Single substitutions in a minibinder against a Roseobacteraceae dihydroxy-acid dehydratase

The target is dihydroxy-acid dehydratase from Roseobacteraceae, possibly a single domain of it: MNIGTCKGAILAGLMALAGCDVGGGATSAPPRHAVMANGALTLVAPEGFCIDKRSLKSSFALLARCDTLGDPDGAFGAPLGLITVSLSTAPAGAPSITAQSMEAALSDGTVLDRRETKDAVLLRVRGTAPAREGLSATHWRGTGQVGSHLVGLAMYGADDSGATGAEGGQLLDRLMQRTRAQAAAQVVAAGQTSTATE

The starting binder has 87 residues: DDDDDDEYSARYLASFFRSQNDKDIVDNLIDMIEDLLDEMDDDPDNKERDTRLIELYIALIRMPMQSLSPRVRDPVNELLDEFEARL

Predicted complex (target, then binder):
Amino acid sequence: MNIGTCKGAILAGLMALAGCDVGGGATSAPPRHAVMANGALTLVAPEGFCIDKRSLKSSFALLARCDTLGDPDGAFGAPLGLITVSLSTAPAGAPSITAQSMEAALSDGTVLDRRETKDAVLLRVRGTAPAREGLSATHWRGTGQVGSHLVGLAMYGADDSGATGAEGGQLLDRLMQRTRAQAAAQVVAAGQTSTATE
Amino acid sequence: DDDDDDEYSARYLASFFRSQNDKDIVDNLIDMIEDLLDEMDDDPDNKERDTRLIELYIALIRMPMQSLSPRVRDPVNELLDEFEARL
């Protein structure tokens, strides 16, 4: 039995996120992409996830399943979860990040799974903080690079959500895949404009 | 692409993930809590939902904050206690 707020309160909080499936109460759909890094990067959400406009800053975004943000048709069977995205500038000559280097950089928790894809390095981690409010101590951390930016990712959810299992890692990889594809397309368009003026 | 450059730069980038990324999560979730608290004062129709969101964000902050130094972490703990007291 946890001290503090009972498990029902965090469940109700997660239900409030899921309960935002009433499209009639919200007139605009939550965005599935957003411009970040002062215009230098367009973040693209994985399928079923939308961006919380309140969270948007130049270097940070929070994402949630679309129905929790007011699009009841947008969930597409995705797990209930939250994604945090943070950006920084990559150092000149930035290397490939590996699961080993990322694991060595974590100062908290135990690595349960490691994935390296062409777009991201992903670790499934059990943190040392006690599980609270129905959230699992198990979560995903991810890192990748888009152009000159380092992208830091996390996926959180309940113990019984796919967000804390293999599907969570797949969704973070999809986010990176989509965002890197968008960046590549934008570079091509910009290069075509510059070539035309010479 | 060379062995030495890749390994040294990877260690440097991994240090970035630990030191900068976790602090960014904490700082930005704190900002979102403060915005929700202000909105609750102005729009009571959503008070119960906003309270649950704040509780969720507080719980989320507790995970990345474990990697921060006590000098940063202790003020954050005090602030989270203040947020909970306002609920």
């Amino acid at each position: 039995m946890n001290i503090g707020t009972c498990k029902g309160a965090i469940l109700a909080g997660l239900m409030a996120l899921a309960g935002c499936d009433v499209g009639g109460g919200a007139t605009s759909a939550p965005p599935r992409h957003a411009v970040m890094a002062n215009g230098a990067l367009t973040l693209v959400a994985p399928e079923g996830f939308c961006i919380d406009k309140r969270s948007l800053k130049s270097s940070f975004a929070l994402l949630a399943r679309c129905d929790t943000l007011g699009d009841p048709d947008g969930a597409f069977g995705a797990p209930l979860g939250l994604i945090t995205v943070s950006l920084s500038t990559a150092p000149a000559g930035a290397p490939s990040i590996t699961a080993q280097s990322m694991e060595a950089a974590l100062s908290d928790g135990t690595v349960l799974d490691r994935r390296e894809t062409k777009d991201a390095v992903l670790l499934r981690v059990r943190g040392t903080a006690p599980a609270r409010e129905g959230l699992s101590a198990t979560h995903w951390r991810g890192t990748g690079q888009v152009g000159s930016h380092l992208v830091g990712l996390a996926m959180y959810g309940a113990d019984d959500s796919g967000a804390t299992g293999a599907e969570g890692g797949q969704l973070l990889d999809r986010l990176m895949q989509r965002t890197r594809a968008q960046a590549a397309a934008q570079v091509v368009a910009a290069g075509q404009t510059s070539t035309a003026t010479e | 692409d060379d062995d030495d450059d890749d390994e040294y730069s990877a260690r440097y980038l991994a240090s970035f993930f630990r030191s900068q990324n976790d602090k960014d999560i904490v700082d930005n979730l704190i900002d979102m809590i403060e915005d929700l608290l202000d909105e609750m004062d102005d729009d009571p129709d959503n008070k119960e939902r906003d309270t649950r969101l704040i509780e969720l964000y507080i719980a989320l902050i507790r995970m990345p904050m474990q990697s921060l130094s006590p000098r940063v972490r202790d003020p954050v703990n005090e602030l989270l206690d203040e947020f909970e007291a306002r609920l």

The site centres on target strands bearing hydrophobic residues (F60, L62, L82, L150, Y156) and small polar ones (T84, S86, S88), together with neighbouring loops and helices. It includes the basic residues R54, K57, R132 and R141. The binder meets this surface mainly through two helices.

All structures and changes in binding described here come from computation, and none has been measured. Each mutant carries one substitution in the binder and is compared with the parent sequence, meaning the best design up to that point.

With S9->V, the binder is predicted to bind the target far less avidly. Binder S9 lies in a loop against target P95. Valine keeps that contact and reaches target S101, but the binder shifts, separating its L13 from target L150 and breaking the hydrogen bond from its R18 to the backbone of target A105. These losses may outweigh the local gain.

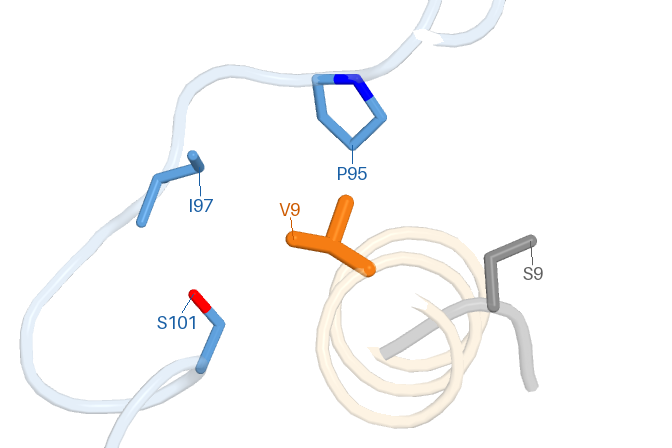
S9->V near target P95, I97 and S101, with the old binder laid onto the new pose; in close-ups the old side chain is gray, the new one orange and target residues blue. Dashes in these pictures mark polar contacts in a single prediction; the text goes by what most predictions agree on, which may be fewer bonds.

Introducing F16->V increases predicted affinity. In the first helix, F16 rests against target S88 and L150, whereas valine has no lasting contact. Elsewhere, binder R11 and N21 gain packing against target A104 and S86, respectively, while binder R18 loses its packing on target A105. Removing the large ring may let the helix settle more favorably. This mutant becomes the parent sequence.

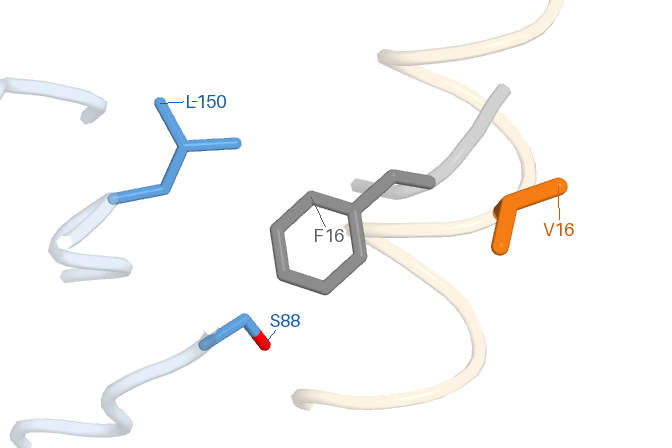
F16->V with target S88 and L150.

For mutant N28->E, computed affinity falls far below that of the parent sequence. N28, in the first helix, lies against target F60. Glutamate retains this contact and adds a salt bridge to target K57, while binder N21 loses its packing on target S86. The contacts do not readily explain so large a decline.

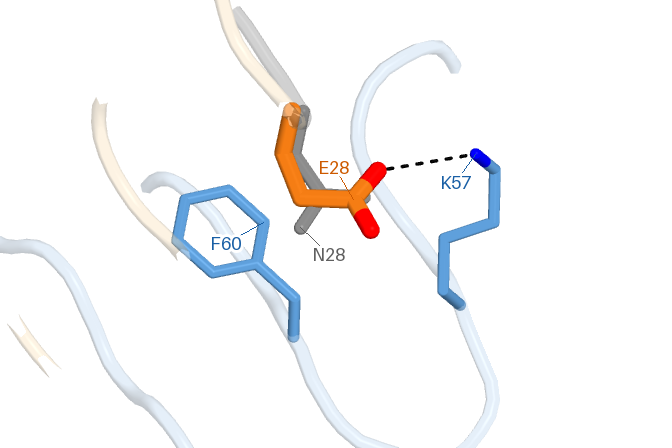
N28->E with target K57 and F60.

D22->L makes modelled binding much weaker. D22 forms a salt bridge from the first helix to target R141, and with leucine the binder cannot be placed reliably. A hydrocarbon side chain cannot balance the arginine's charge, which suggests that this pair anchors the helix.

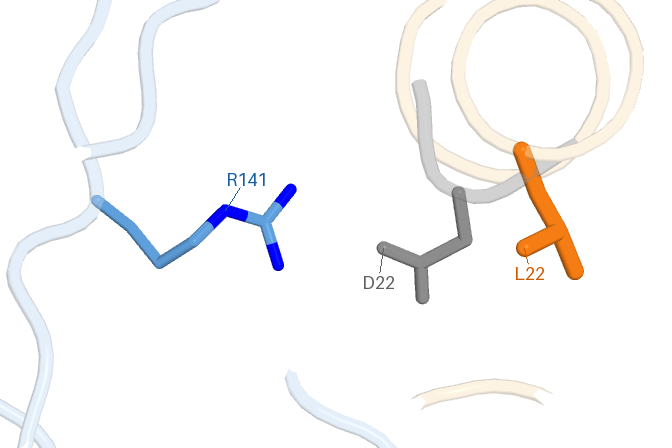
D22->L with target R141.

M63->F is a large predicted regression from the parent sequence. M63, in the second helix, touches target A137, H139 and Y156. Phenylalanine exchanges H139 for target S136, and the first helix loses packing against target A104 and S86. The rigid ring may fit poorly enough to disturb distant contacts.

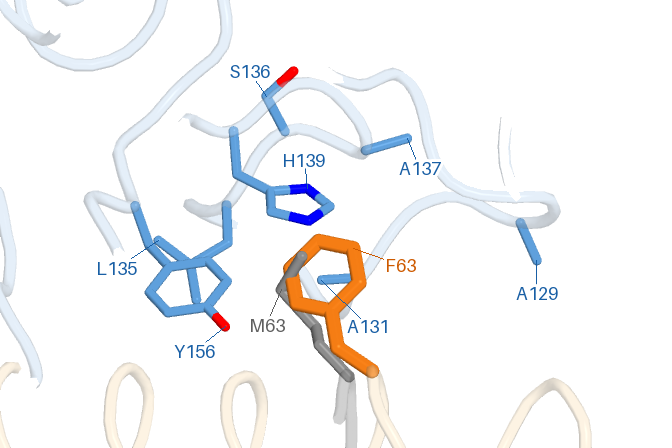
M63->F with target residues including S136, A137, H139 and Y156.

With A59->L, the binder is expected to hold the target far less tightly. A59 sits in the second helix against target loop residue E133, and the mutant yields no dependable model of the complex. There may be too little room beside this loop for leucine.

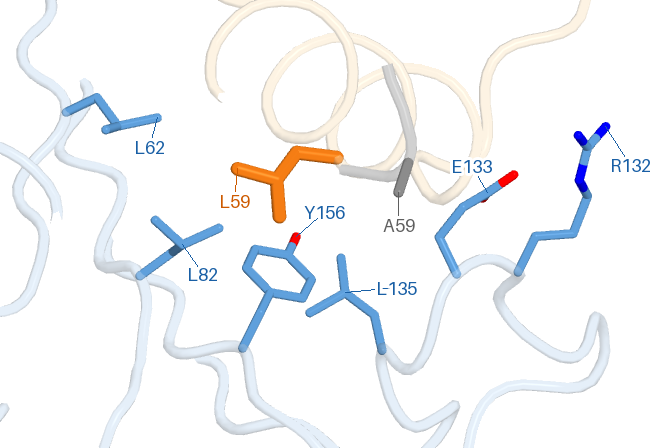
A59->L laid onto the earlier pose, with target residues including R132, E133 and L135.

Introducing L36->I raises computed affinity. Both isomers pack from the first helix against target R54. Binder M32 now also meets R54, and binder R49 and L53 reach target L69, although the salt bridge from binder E39 to R54 is lost. Branching closer to the backbone may improve how both helices sit at this end of the site. The substitution joins F16->V in the parent sequence.

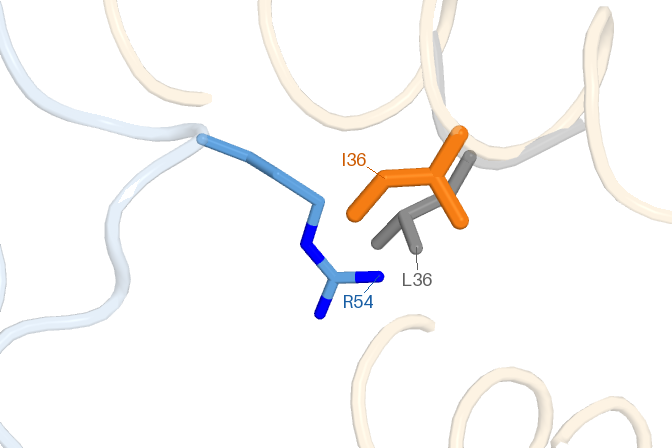
L36->I with target R54.

For mutant M63->I, predicted affinity roughly matches that of the parent sequence. Methionine here contacts target A137 and Y156, and isoleucine contacts target H139 and Y156, with mixed gains and losses along the first helix. Together with the phenylalanine result, this suggests that the position takes an aliphatic chain more easily than an aromatic ring. M63 is retained.

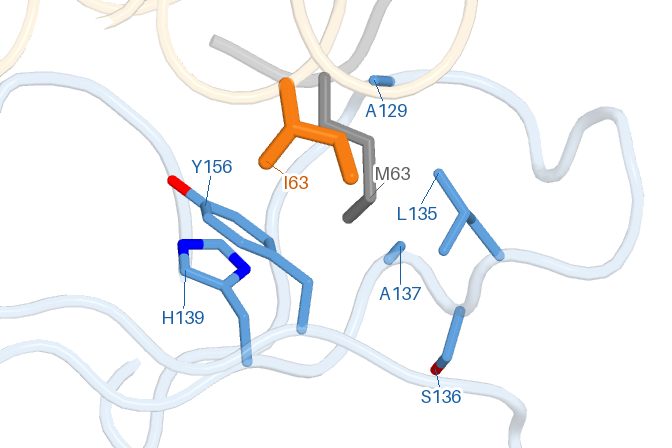
M63->I with target residues including A137, H139 and Y156.

I25->Q makes predicted binding far weaker. I25, in the first helix, rests on target T84. Glutamine hydrogen-bonds to target T84 and Y156, but binder L29 loses contact with target F60 and L62, and binder D24 with target S86. The new bonds probably fail to repay the lost packing and the cost of stripping water from an amide.

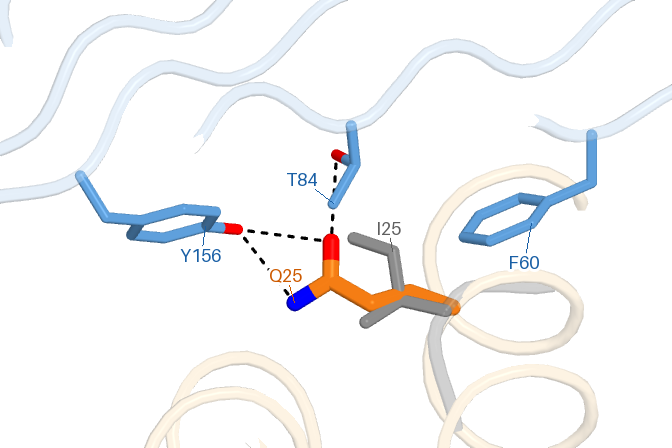
I25->Q with target F60, T84 and Y156.

Q20->D marks a steep drop from the parent sequence in computed binding. Q20, in the first helix, only grazes target S88, and aspartate has no persistent partner. The binder nevertheless moves, giving up the contacts of its A10, R11 and L13 with target P95, A104 and P91 as others form. Aspartate's low helix propensity or added charge could be responsible.

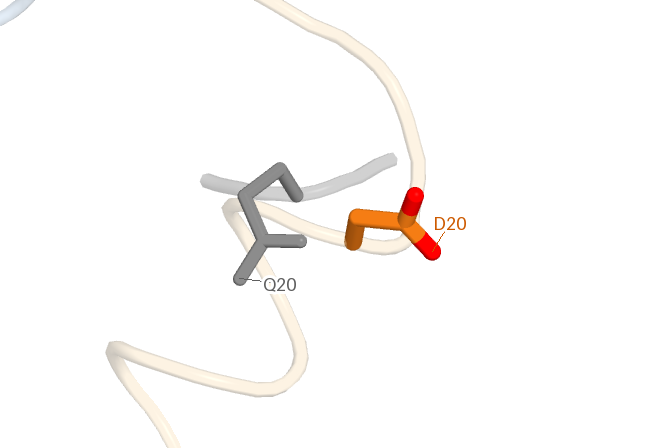
Q20->D, with the old binder laid onto the new pose and no target residue near enough to draw.

With A59->S, the binder is predicted to bind about as well as before. Both residues lie against target L135, and binder L13 loses its contact with target L150. Tolerance of serine but not leucine points to size as the main constraint. The parent sequence keeps alanine.

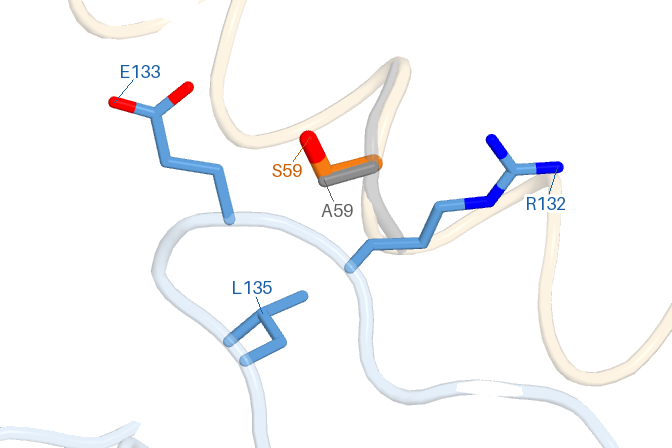
A59->S with target R132, E133 and L135.

Introducing A14->H lowers modelled affinity. A14, in the first helix, fits against S101 in a target helix, whereas histidine finds no stable contact. The binder is displaced, and its A10, R11 and L13 leave target P95, A104 and P91. The close approach of these helices seems to suit a small side chain.

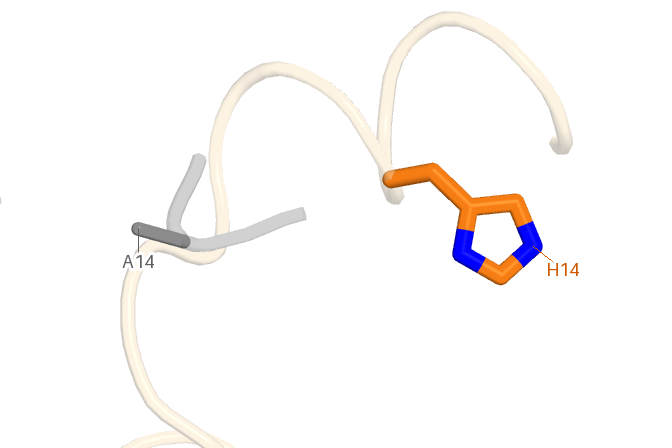
A14->H, with the old binder laid onto the new pose and no target residue within drawing range.

For mutant M32->R, expected affinity is below that of the parent sequence. M32 packs from the first helix against target R54 and S55. Arginine preserves this packing and forms a salt bridge with target D52, but brings its positive charge close to R54. That repulsion, and the loss of binder L29 contacts with target F60 and L62, may outweigh the gain.

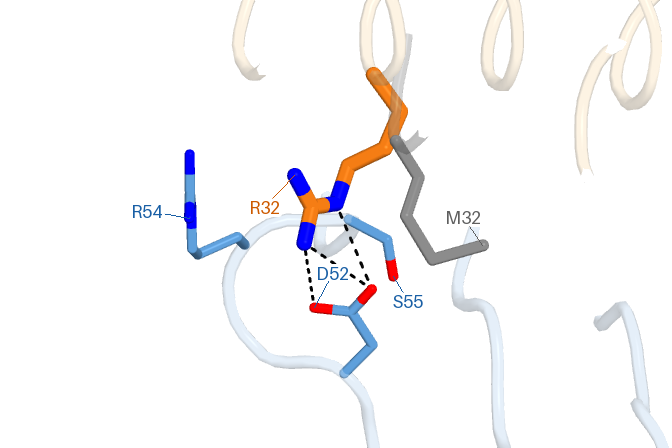
M32->R with target D52, R54 and S55.

N28->I makes computed binding much weaker. Isoleucine keeps asparagine's contact with target F60 and also touches target K57, yet the binder shifts and the early part of its first helix changes partners. A more hydrophobic residue beside F60 is apparently no substitute for the small amide.

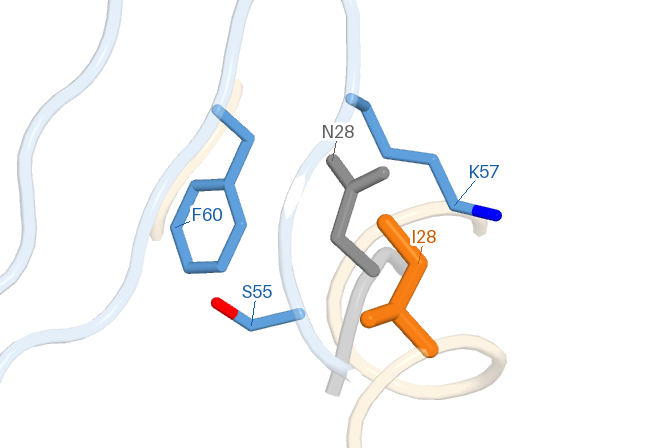
N28->I with target S55, K57 and F60.

N28->Q is a major setback in predicted binding. Glutamine touches target F60 as asparagine does, but binder A14 and R18 lose their packing on target S101 and L106. Since the amide is preserved and only a methylene is added, the position appears sensitive to side-chain length or shape.

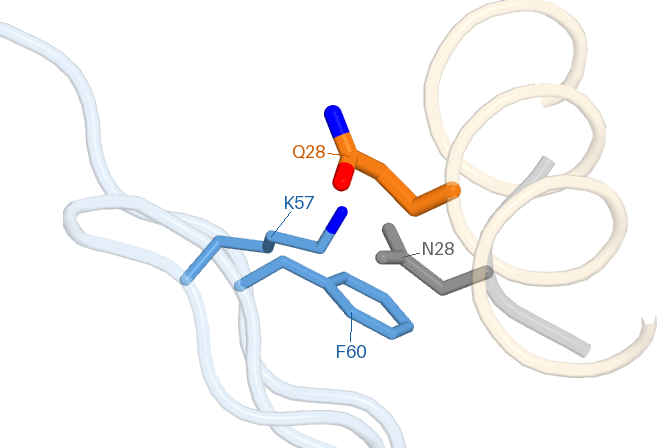
N28->Q with target K57 and F60.

With L53->P, the binder is expected to bind far less avidly. L53, in the second helix, contacts target L69. Proline meets target T68 instead, and the binder moves enough to rearrange contacts at the start of its first helix. Proline lacks a backbone amide hydrogen and probably distorts the second helix.

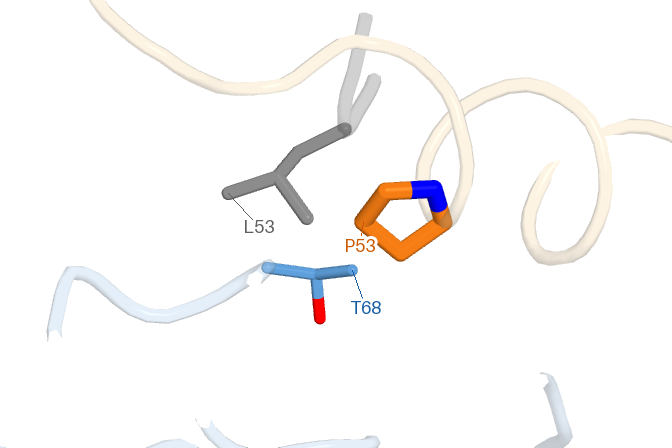
L53->P near target T68, with the old binder laid onto the new pose.

Introducing N28->W sharply reduces predicted affinity. Asparagine sits against target F60, while tryptophan leaves the bound arrangement too uncertain to assign contacts. The bulky indole may not fit, in keeping with the results for glutamate, isoleucine and glutamine, all larger than asparagine.

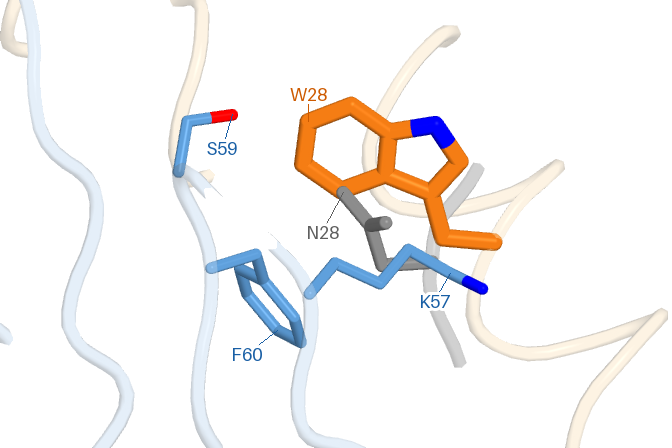
N28->W with target K57, S59 and F60.

The best design carries F16->V and L36->I, has a confidently modelled interface and is predicted to bind far better than the starting binder: DDDDDDEYSARYLASVFRSQNDKDIVDNLIDMIEDILDEMDDDPDNKERDTRLIELYIALIRMPMQSLSPRVRDPVNELLDEFEARL

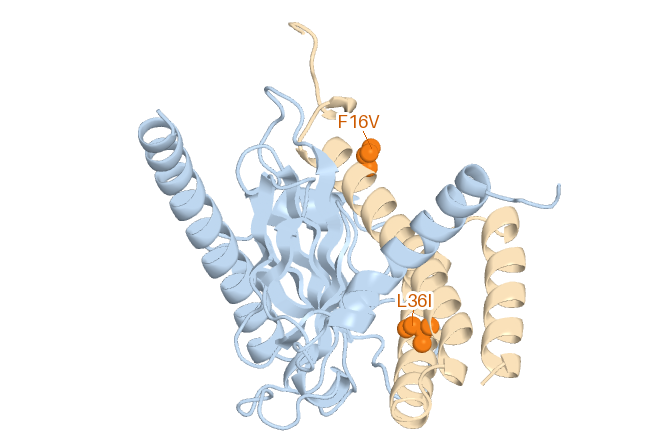
The final complex, with the target pale blue, the binder pale orange and the substituted side chains as orange spheres.

The predictions favor a binder that lays hydrophobic side chains across the target's strands. In the first helix, L13 and F17 cover the region around target L150, I25 meets target T84, and L29 meets target F60 and L62. In the second, L56, L60 and M63 cover the patch formed by target L82, L135 and Y156, with isoleucine also acceptable at 63. Binder D22, D31 and D50 pair with target R141, K57 and R54, respectively. Of these binder positions, only 22, 25 and 63 are probed by substitution, so the roles of the rest are inferred from contacts.

Around this core, the predictions favor serine at binder position 9, alanine at 14, valine over phenylalanine at 16, asparagine at 28, methionine at 32, isoleucine over leucine at 36, and alanine or serine at 59. They disfavor added bulk at 14, 28 and 59, aspartate at 20, leucine in place of the acid at 22, proline at 53 and phenylalanine at 63. They also argue against judging a substitution by a new hydrogen bond or salt bridge alone, since glutamine at 25, glutamate at 28 and arginine at 32 each gain such an interaction while losing predicted affinity.